The target is a PTS EIIB type-2 domain-containing protein from Atopobiaceae, possibly just one domain of it.

Target sequence: MKKIYAVCGSGVATSTMIAAKIREYLEARGVQCDVQTTNYGMVNGGGLVADCLVSTNPNIKCGDIPVVPGVALLTGMGEEAVLEQVYQIVKD

The starting design was a 77-residue minibinder: PSIDEAALIYTGNPVAAKEIVDVVKRNFRDEEVVGRFVSDILIKYQVSDENIKKLGPAIRAAIRALRARAAAKELNS

Predicted starting complex, target first:
């Protein structure tokens, strides 16, 4: 089970939409995943354990967890490139 | 609103707005390229996620309009 967090600056509804897009893409490609939302406070606290973070602010850091920029999932343009990057990180 | 107006309204920054409009006008045939460059601009100028969500549809509409104009021009050339 792969663990992914989605984080953004505008609230739960937006983070939930990002999480849903990630979940749908990965499940369609056979990756069993747990995609949840979080917030910058939890990320900055440094206690998160995950295989990947997807953030609309790519300058965040949480230990060694890979961070994928998620702005394209908000604009609706270039989504596949972002989702494929997540897949490549977690497919193993 | 036009793409020029929307970009200014939702970025709040004339420099960011110009960069977005230029990218859209130069690359409207390849939405993946537009998506990538616009994402970089939005991050650079720290545009809020709420305004990004509003700007996305305006850009996609502008892409459709630019593609339609280009197709009409090719037919008449």
């Amino acid at each position: 089970m792969k663990k992914i967090y989605a984080v953004c600056g505008s609230g739960v509804a937006t983070s939930t939409m990002i999480a849903a897009k990630i979940r749908e893409y990965l499940e369609a490609r056979g990756v069993q995943c747990d995609v949840q939302t979080t917030n910058y406070g939890m990320v900055n606290g440094g206690g998160l354990v995950a295989d990947c973070l997807v953030s609309t602010n790519p300058n965040i850091k949480c230990g060694d967890i890979p961070v994928v920029p998620g702005v394209a999932l908000l604009t609706g343009m270039g989504e596949e490139a972002v989702l494929e990057q997540v897949y490549q990180i977690v497919k193993d | 609103p036009s793409i020029d107006e929307a970009a200014l309204i939702y970025t709040g920054n004339p420099v960011a707005a110009k960069e977005i409009v230029d990218v859209v006008k130069r690359n409207f045939r390849d939405e993946e390229v537009v998506g990538r460059f616009v994402s970089d601009i939005l991050i650079k100028y720290q545009v809020s996620d709420e305004n990004i969500k509003k700007l996305g549809p305006a850009i996609r509409a502008a892409i459709r309009a630019l593609r339609a104009r280009a197709a009409a021009k090719e037919l008449n050339s």

The site spans the target's loop from Cys8 to Gly11, nearby Thr14, Thr56 and Pro58, and a stretch from Val71 to Ala81 that includes Leu74 and Met77. The binder faced it with helices 3 and 4. All structures and outcomes here were computed, and none rests on a binding measurement.

Each trial modified the parent, meaning the best design so far. Substitutions are always in the binder, and the residues they touch are the target's.

## Trial 1

E31S/L42D/I52M changed three contacts: Glu31 lay against Met77, Leu42 against Val71, and Ile52 against Val71 and Leu74. The variant ranked far worse and could not be placed reliably on the target. Putting a charged aspartate beside nonpolar Val71 was a plausible cause, though the three substitutions could not be separated.

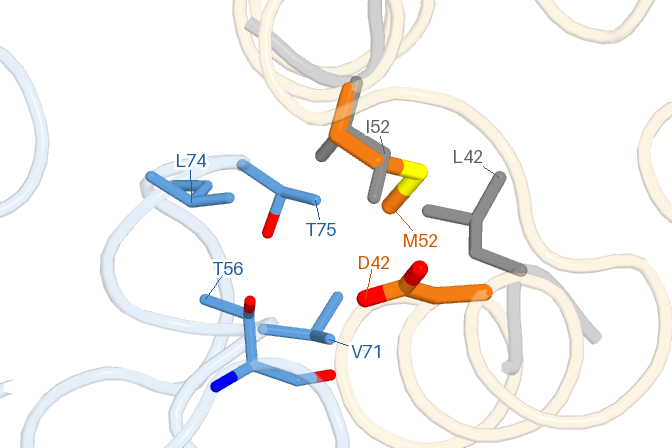
L42D and I52M overlaid on the parent's pose near target Val71 and Leu74, with old side chains gray, new ones orange and target residues blue. Throughout, dashed lines are the polar contacts of just the one model drawn; the text follows the consensus of the predictions, so the two can differ.

## Trial 2

E31D/L42M/D49L again altered the binder's Glu31 and Leu42, along with Asp49, which hydrogen-bonded to Thr56 and the Gly9 backbone and touched Leu74. Predicted binding was sharply reduced, and no dependable arrangement emerged. Leucine cannot make those side-chain hydrogen bonds, and its greater bulk may have crowded the loop.

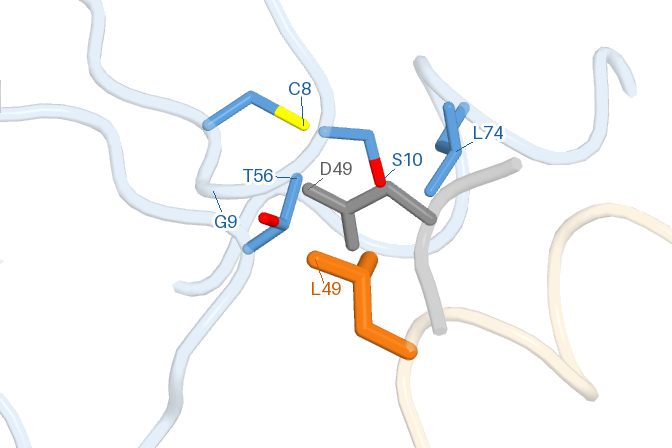
D49L beside target Cys8, Gly9, Ser10 and Thr56.

## Trial 3

In I43V/E50D/K53V, the outgoing Ile43 contacted Pro58 and Val71, Glu50 grazed Ser10, and Lys53 touched Leu74 and hydrogen-bonded to Thr14. The combination was predicted to stabilize the complex and became the parent. Val43 kept Pro58, Val53 kept Leu74, and Asp50 formed a backbone hydrogen bond with Ser10. The lysine's hydrogen bond was evidently dispensable here, and compact side chains may have allowed a closer fit.

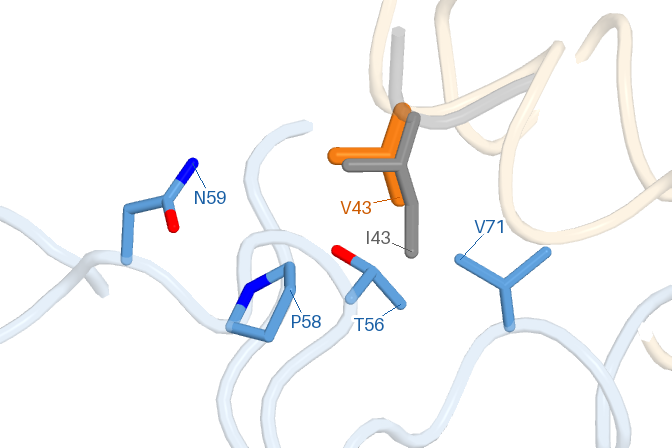
I43V near target Pro58 and Val71.

## Trial 4

V43Y put an aromatic ring where valine had rested on Pro58. It ranked worse. Tyr43 retained Pro58 and hydrogen-bonded to Asn57 and Asn59, but the binder's Leu42 lost Val71. The ring probably displaced helix 3, costing more than the new bonds returned.

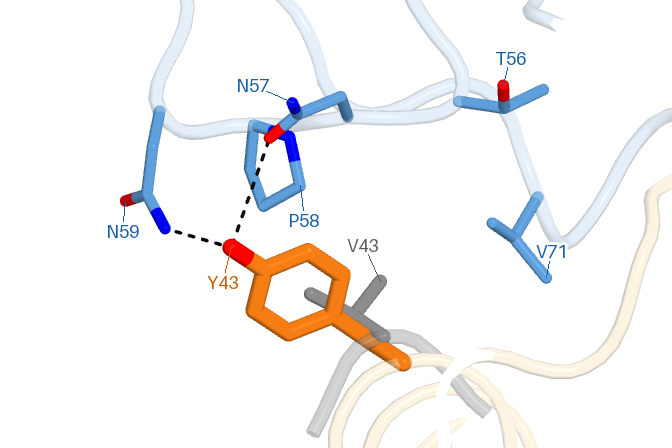
V43Y among target Asn57, Pro58, Asn59 and Val71.

## Trial 5

E32D shortened an acidic side chain that only brushed Ala81. Predicted binding was essentially unchanged, so the parent stayed. Asp32 skimmed Gly78 instead, and the binder's Asp49 and Asp50 lost hydrogen bonds to Ser10, suggesting that those bonds contributed little.

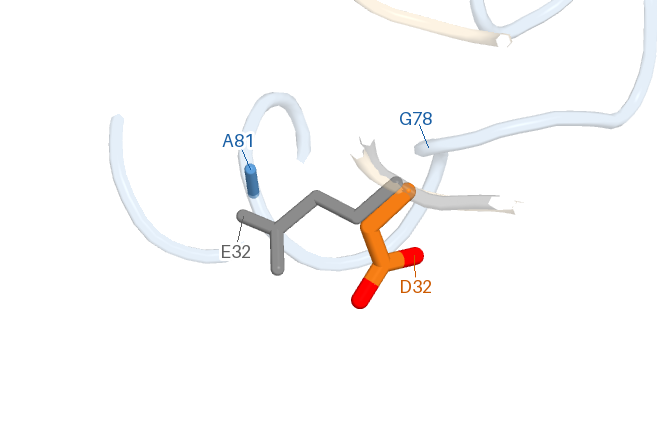
E32D near target Gly78 and Ala81.

## Trial 6

S77Q replaced the binder's last residue, which had no lasting contact with the target. The variant ranked better and was carried forward. Gln77 also stayed clear of the target, so the contacts did not explain the gain.

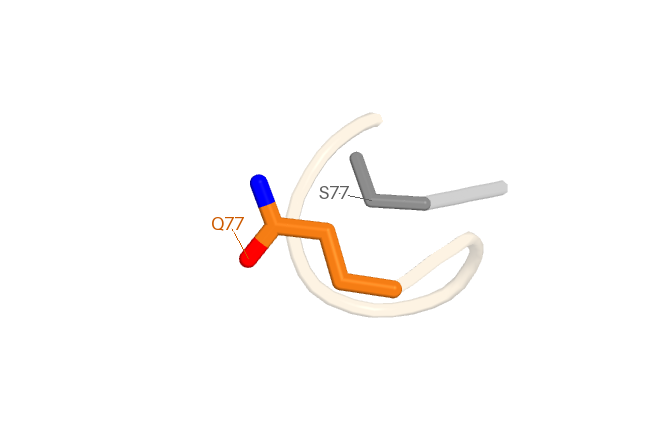
S77Q, with the old binder overlaid on the new pose and no target residue close enough to draw.

## Trial 7

S39D/I52M/V53A changed Ser39, beside Val71; Ile52, against Val71 and Leu74; and Val53, on Leu74. Together they were predicted to destabilize the complex. Asp39 and Met52 kept their partners, but Ala53 only grazed Leu74 and Met17. Thinner coverage of Leu74, or a charge beside Val71, may have outweighed the contacts gained elsewhere with Gly76 and Met77.

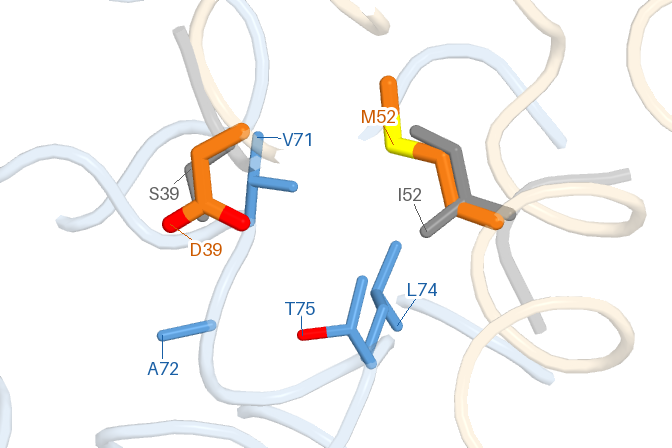
I52M and S39D around target Val71, Ala72 and Leu74.

## Trial 8

L42M/I52G/R60H replaced Leu42 on Val71, Ile52 on Val71 and Leu74, and Arg60 on Met77. The result ranked far worse, with no trustworthy model of the complex. Glycine removes a side chain entirely and tends to loosen helices, making it a reasonable suspect among the three.

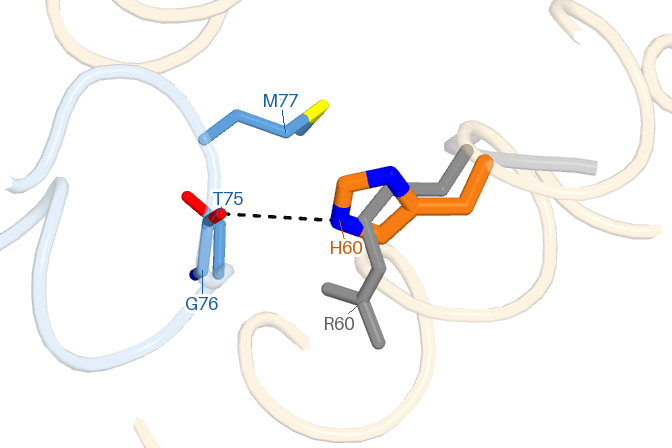
R60H near target Thr75, Gly76 and Met77.

## Trial 9

S39V exchanged the small polar residue next to Val71 for a branched, nonpolar one. Predicted binding was reduced. Yet Val39 touched both Val71 and Ala72, while the binder's Ile52 gained Thr75 and Arg60 gained Gly76. These added contacts did not account for the loss; the position may favor serine's small size or its hydroxyl.

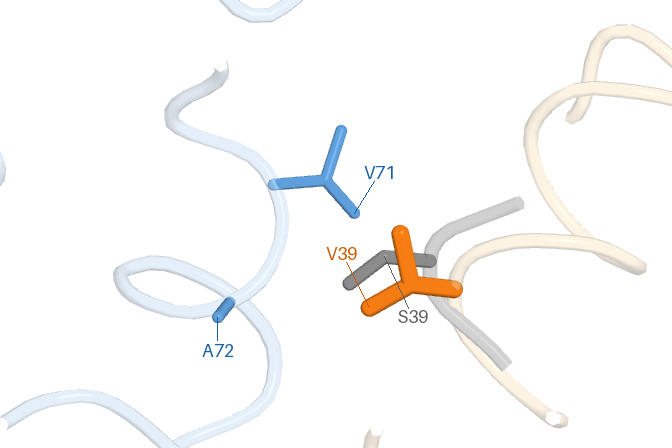
S39V beside target Val71 and Ala72.

## Trial 10

D49Q/I52K/I59M altered three positions along helix 4. Asp49 hydrogen-bonded to Gly9 and Thr56, Ile52 covered Val71 and Leu74, and Ile59 met Met77. The variant ranked much worse, and its placement was uncertain. Lysine would bring a charge onto a nonpolar patch, and glutamine might be too long for the space by the loop.

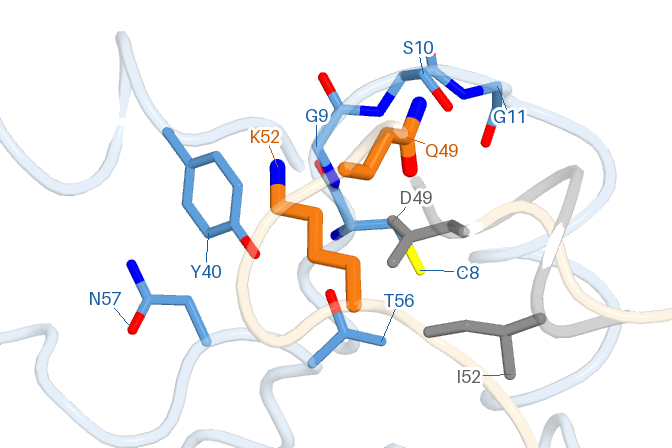
D49Q and I52K overlaid on the parent's pose near target Gly9, Ser10 and Thr56.

## Trial 11

L42F/D49F/I59L swapped Leu42 at Val71, Asp49 at Gly9 and Thr56, and Ile59 at Met77. Predicted binding fell steeply, leaving no credible docked structure. Two added rings may have been more than the interface could hold. Every replacement of the binder's Leu42 had now accompanied a large loss, though none was tested alone.

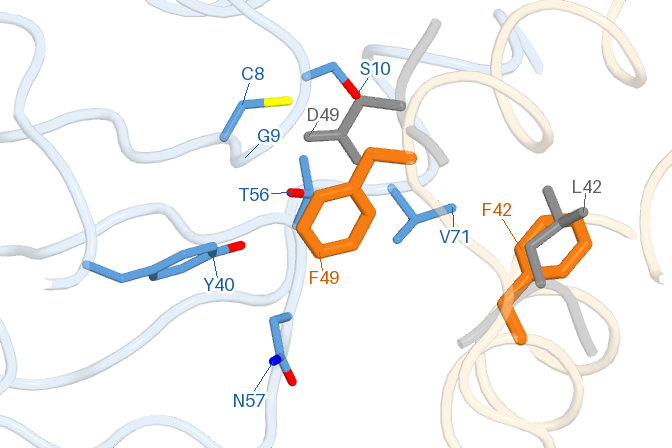
D49F and L42F near target Cys8, Gly9, Thr56 and Val71.

## Trial 12

E31D/V34I/V43M changed Glu31 and Val34, both against Met77, and Val43, against Pro58. This set ranked worse. Met43 reached further, adding Pro69 and Val71, but Asp31 only brushed Met77 and Ile34 made no steady contact. Uncovering Met77 was a likely cost, and the longer residue at 43 may have added to it.

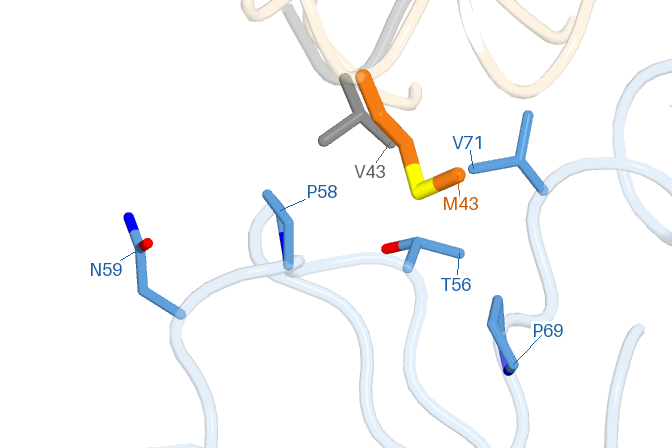
V43M among target Pro58, Pro69 and Val71.

## Trial 13

I63V removed one carbon from a residue at the fringe of Met77. Predicted binding improved, and this became the parent. Although smaller, Val63 made fuller contact with Met77. The binder's Arg60 also reached Gly76, and Ser39 hydrogen-bonded to the Ala72 backbone. Trimming the side chain apparently let the helices settle closer.

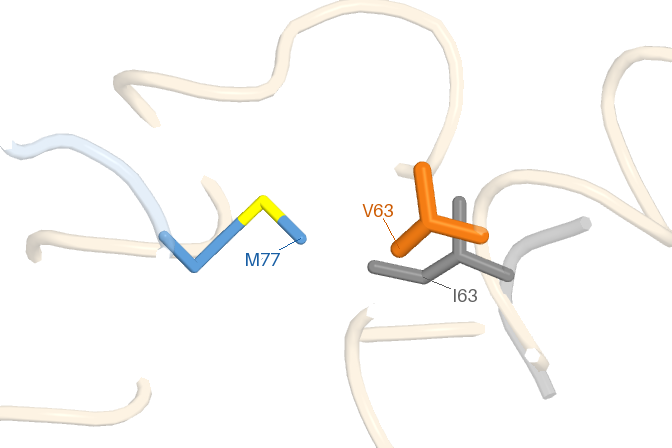
I63V beside target Met77.

## Trial 14

R26K traded one positive residue for another in helix 2, where arginine had no steady target contact. The ranking was about the same, and the parent was retained. Lys26 likewise stayed off the interface, consistent with a neutral exchange.

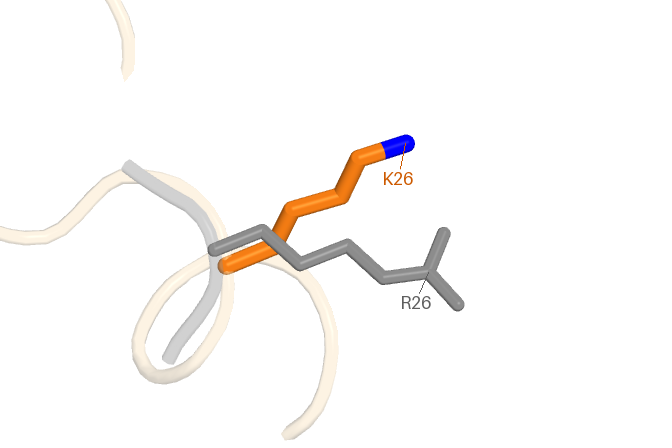
R26K, with no target residue close enough to draw.

## Trial 15

P1Q/D49A/K73H changed two residues without stable target contacts, plus Asp49, which hydrogen-bonded to Gly9 and Thr56 and touched Thr14 and Leu74. The variant was predicted to stabilize the complex and replaced the parent. Ala49 nestled against Cys8 and Thr14 and made a backbone hydrogen bond with Ser10, while the binder's Ile52 gained Thr75.

Gln1 and His73 remained off the target, making alanine the likeliest contributor, though it was not isolated. Since aspartate's hydrogen bonds proved expendable, size better explains why leucine, glutamine and phenylalanine all appeared in poorly ranked variants.

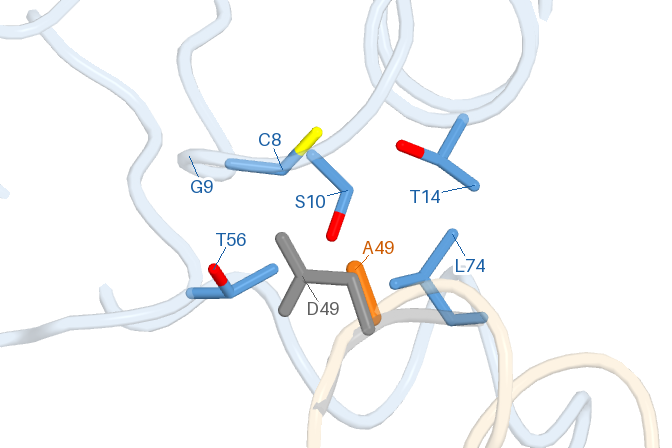
D49A near target Cys8, Ser10 and Thr14.

## Trial 16

V43M/I59M/R60D replaced Val43 on Pro58, Ile59 on Met77, and Arg60, which lay across Gly76 and Met77 and hydrogen-bonded to the Thr75 backbone. Predicted binding was greatly reduced. Both methionines added contacts, but Asp60 hardly reached Met77, and the binder's Ala49 lost Cys8. Short, negative aspartate cannot reproduce arginine's reach or hydrogen-bond donation, which probably explained part of the drop.

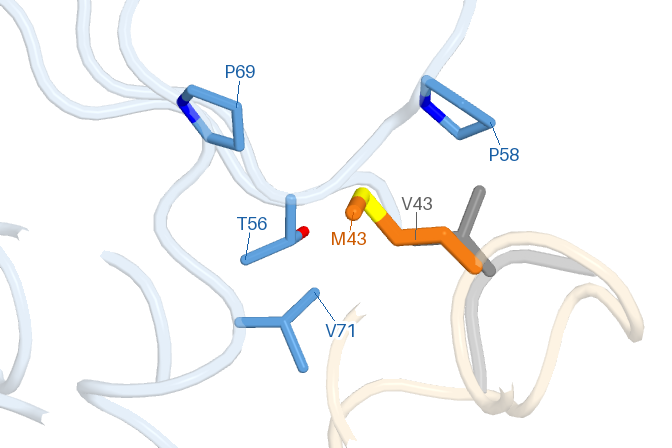
V43M near target Thr56, Pro58, Pro69 and Val71.

## Trial 17

E32D/D50E/R60F altered Glu32, which touched Gly78 near the like-charged Glu80; Asp50, which skimmed Ser10, Gly11 and Thr14; and Arg60, at Thr75 through Met77. It ranked worse. Both new acids made only glancing contacts. Phe60 still covered Gly76 and Met77 but could not hydrogen-bond to Thr75, hinting that bulk alone was insufficient.

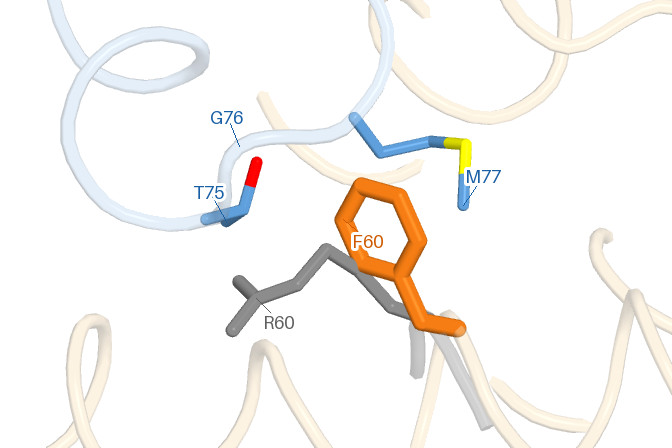
R60F against target Thr75, Gly76 and Met77.

## Trial 18

R60A cut back the same arginine, with its Thr75 hydrogen bond and its contacts to Gly76 and Met77. The substitution was predicted to destabilize the complex. Ala60 scarcely touched Met77, and the binder's Ile59 lost that contact too. This isolated arginine's value: it seemed both to grip the target and to keep its neighbor in position.

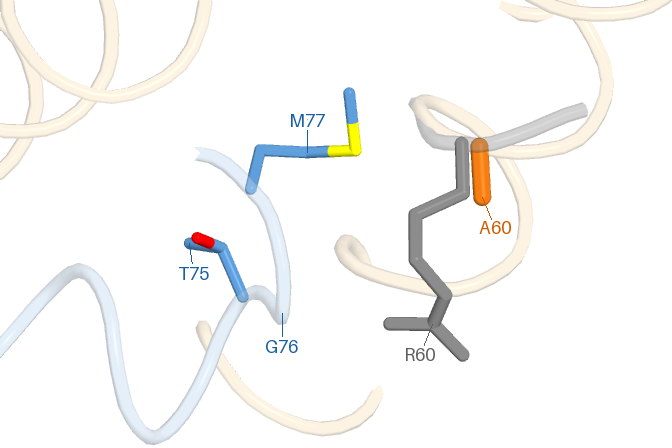
R60A near target Thr75, Gly76 and Met77.

## What the target wants

The best design came from trial 15 and carried P1Q/I43V/D49A/E50D/K53V/I63V/K73H/S77Q. It ranked far better than the start, with a confidently modelled interface.

Final sequence: QSIDEAALIYTGNPVAAKEIVDVVKRNFRDEEVVGRFVSDILVKYQVSADNIVKLGPAIRAAVRALRARAAAHELNQ

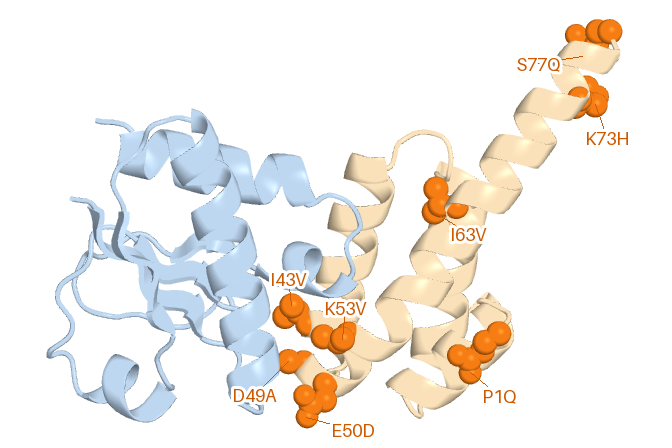
The final complex, with the target pale blue, the binder pale orange and side chains that differ from the start as orange spheres.

The predictions favor close nonpolar coverage of two target patches. Val71 and Leu74 were covered by the binder's Leu42, Ile52 and Val53, with small Ser39 alongside. Met77 was surrounded by the binder's Glu31, Val34, Ile59, Arg60 and Val63. At binder position 60, the preferred side chain is long and able to donate a hydrogen bond to the target's Thr75 backbone.

Compact residues are favored at binder positions 43, 49 and 63: valine against Pro58, alanine against the Cys8 loop, and valine against Met77. The predictions argue against bulk at 43 or 49, new charges facing Val71 and Leu74, and removing the side chain at 52 or 60. Evidence is firmest at 39, 43, 60 and 63, where single substitutions were tested, and the trials at 39 and 43 showed that extra contacts need not improve predicted binding.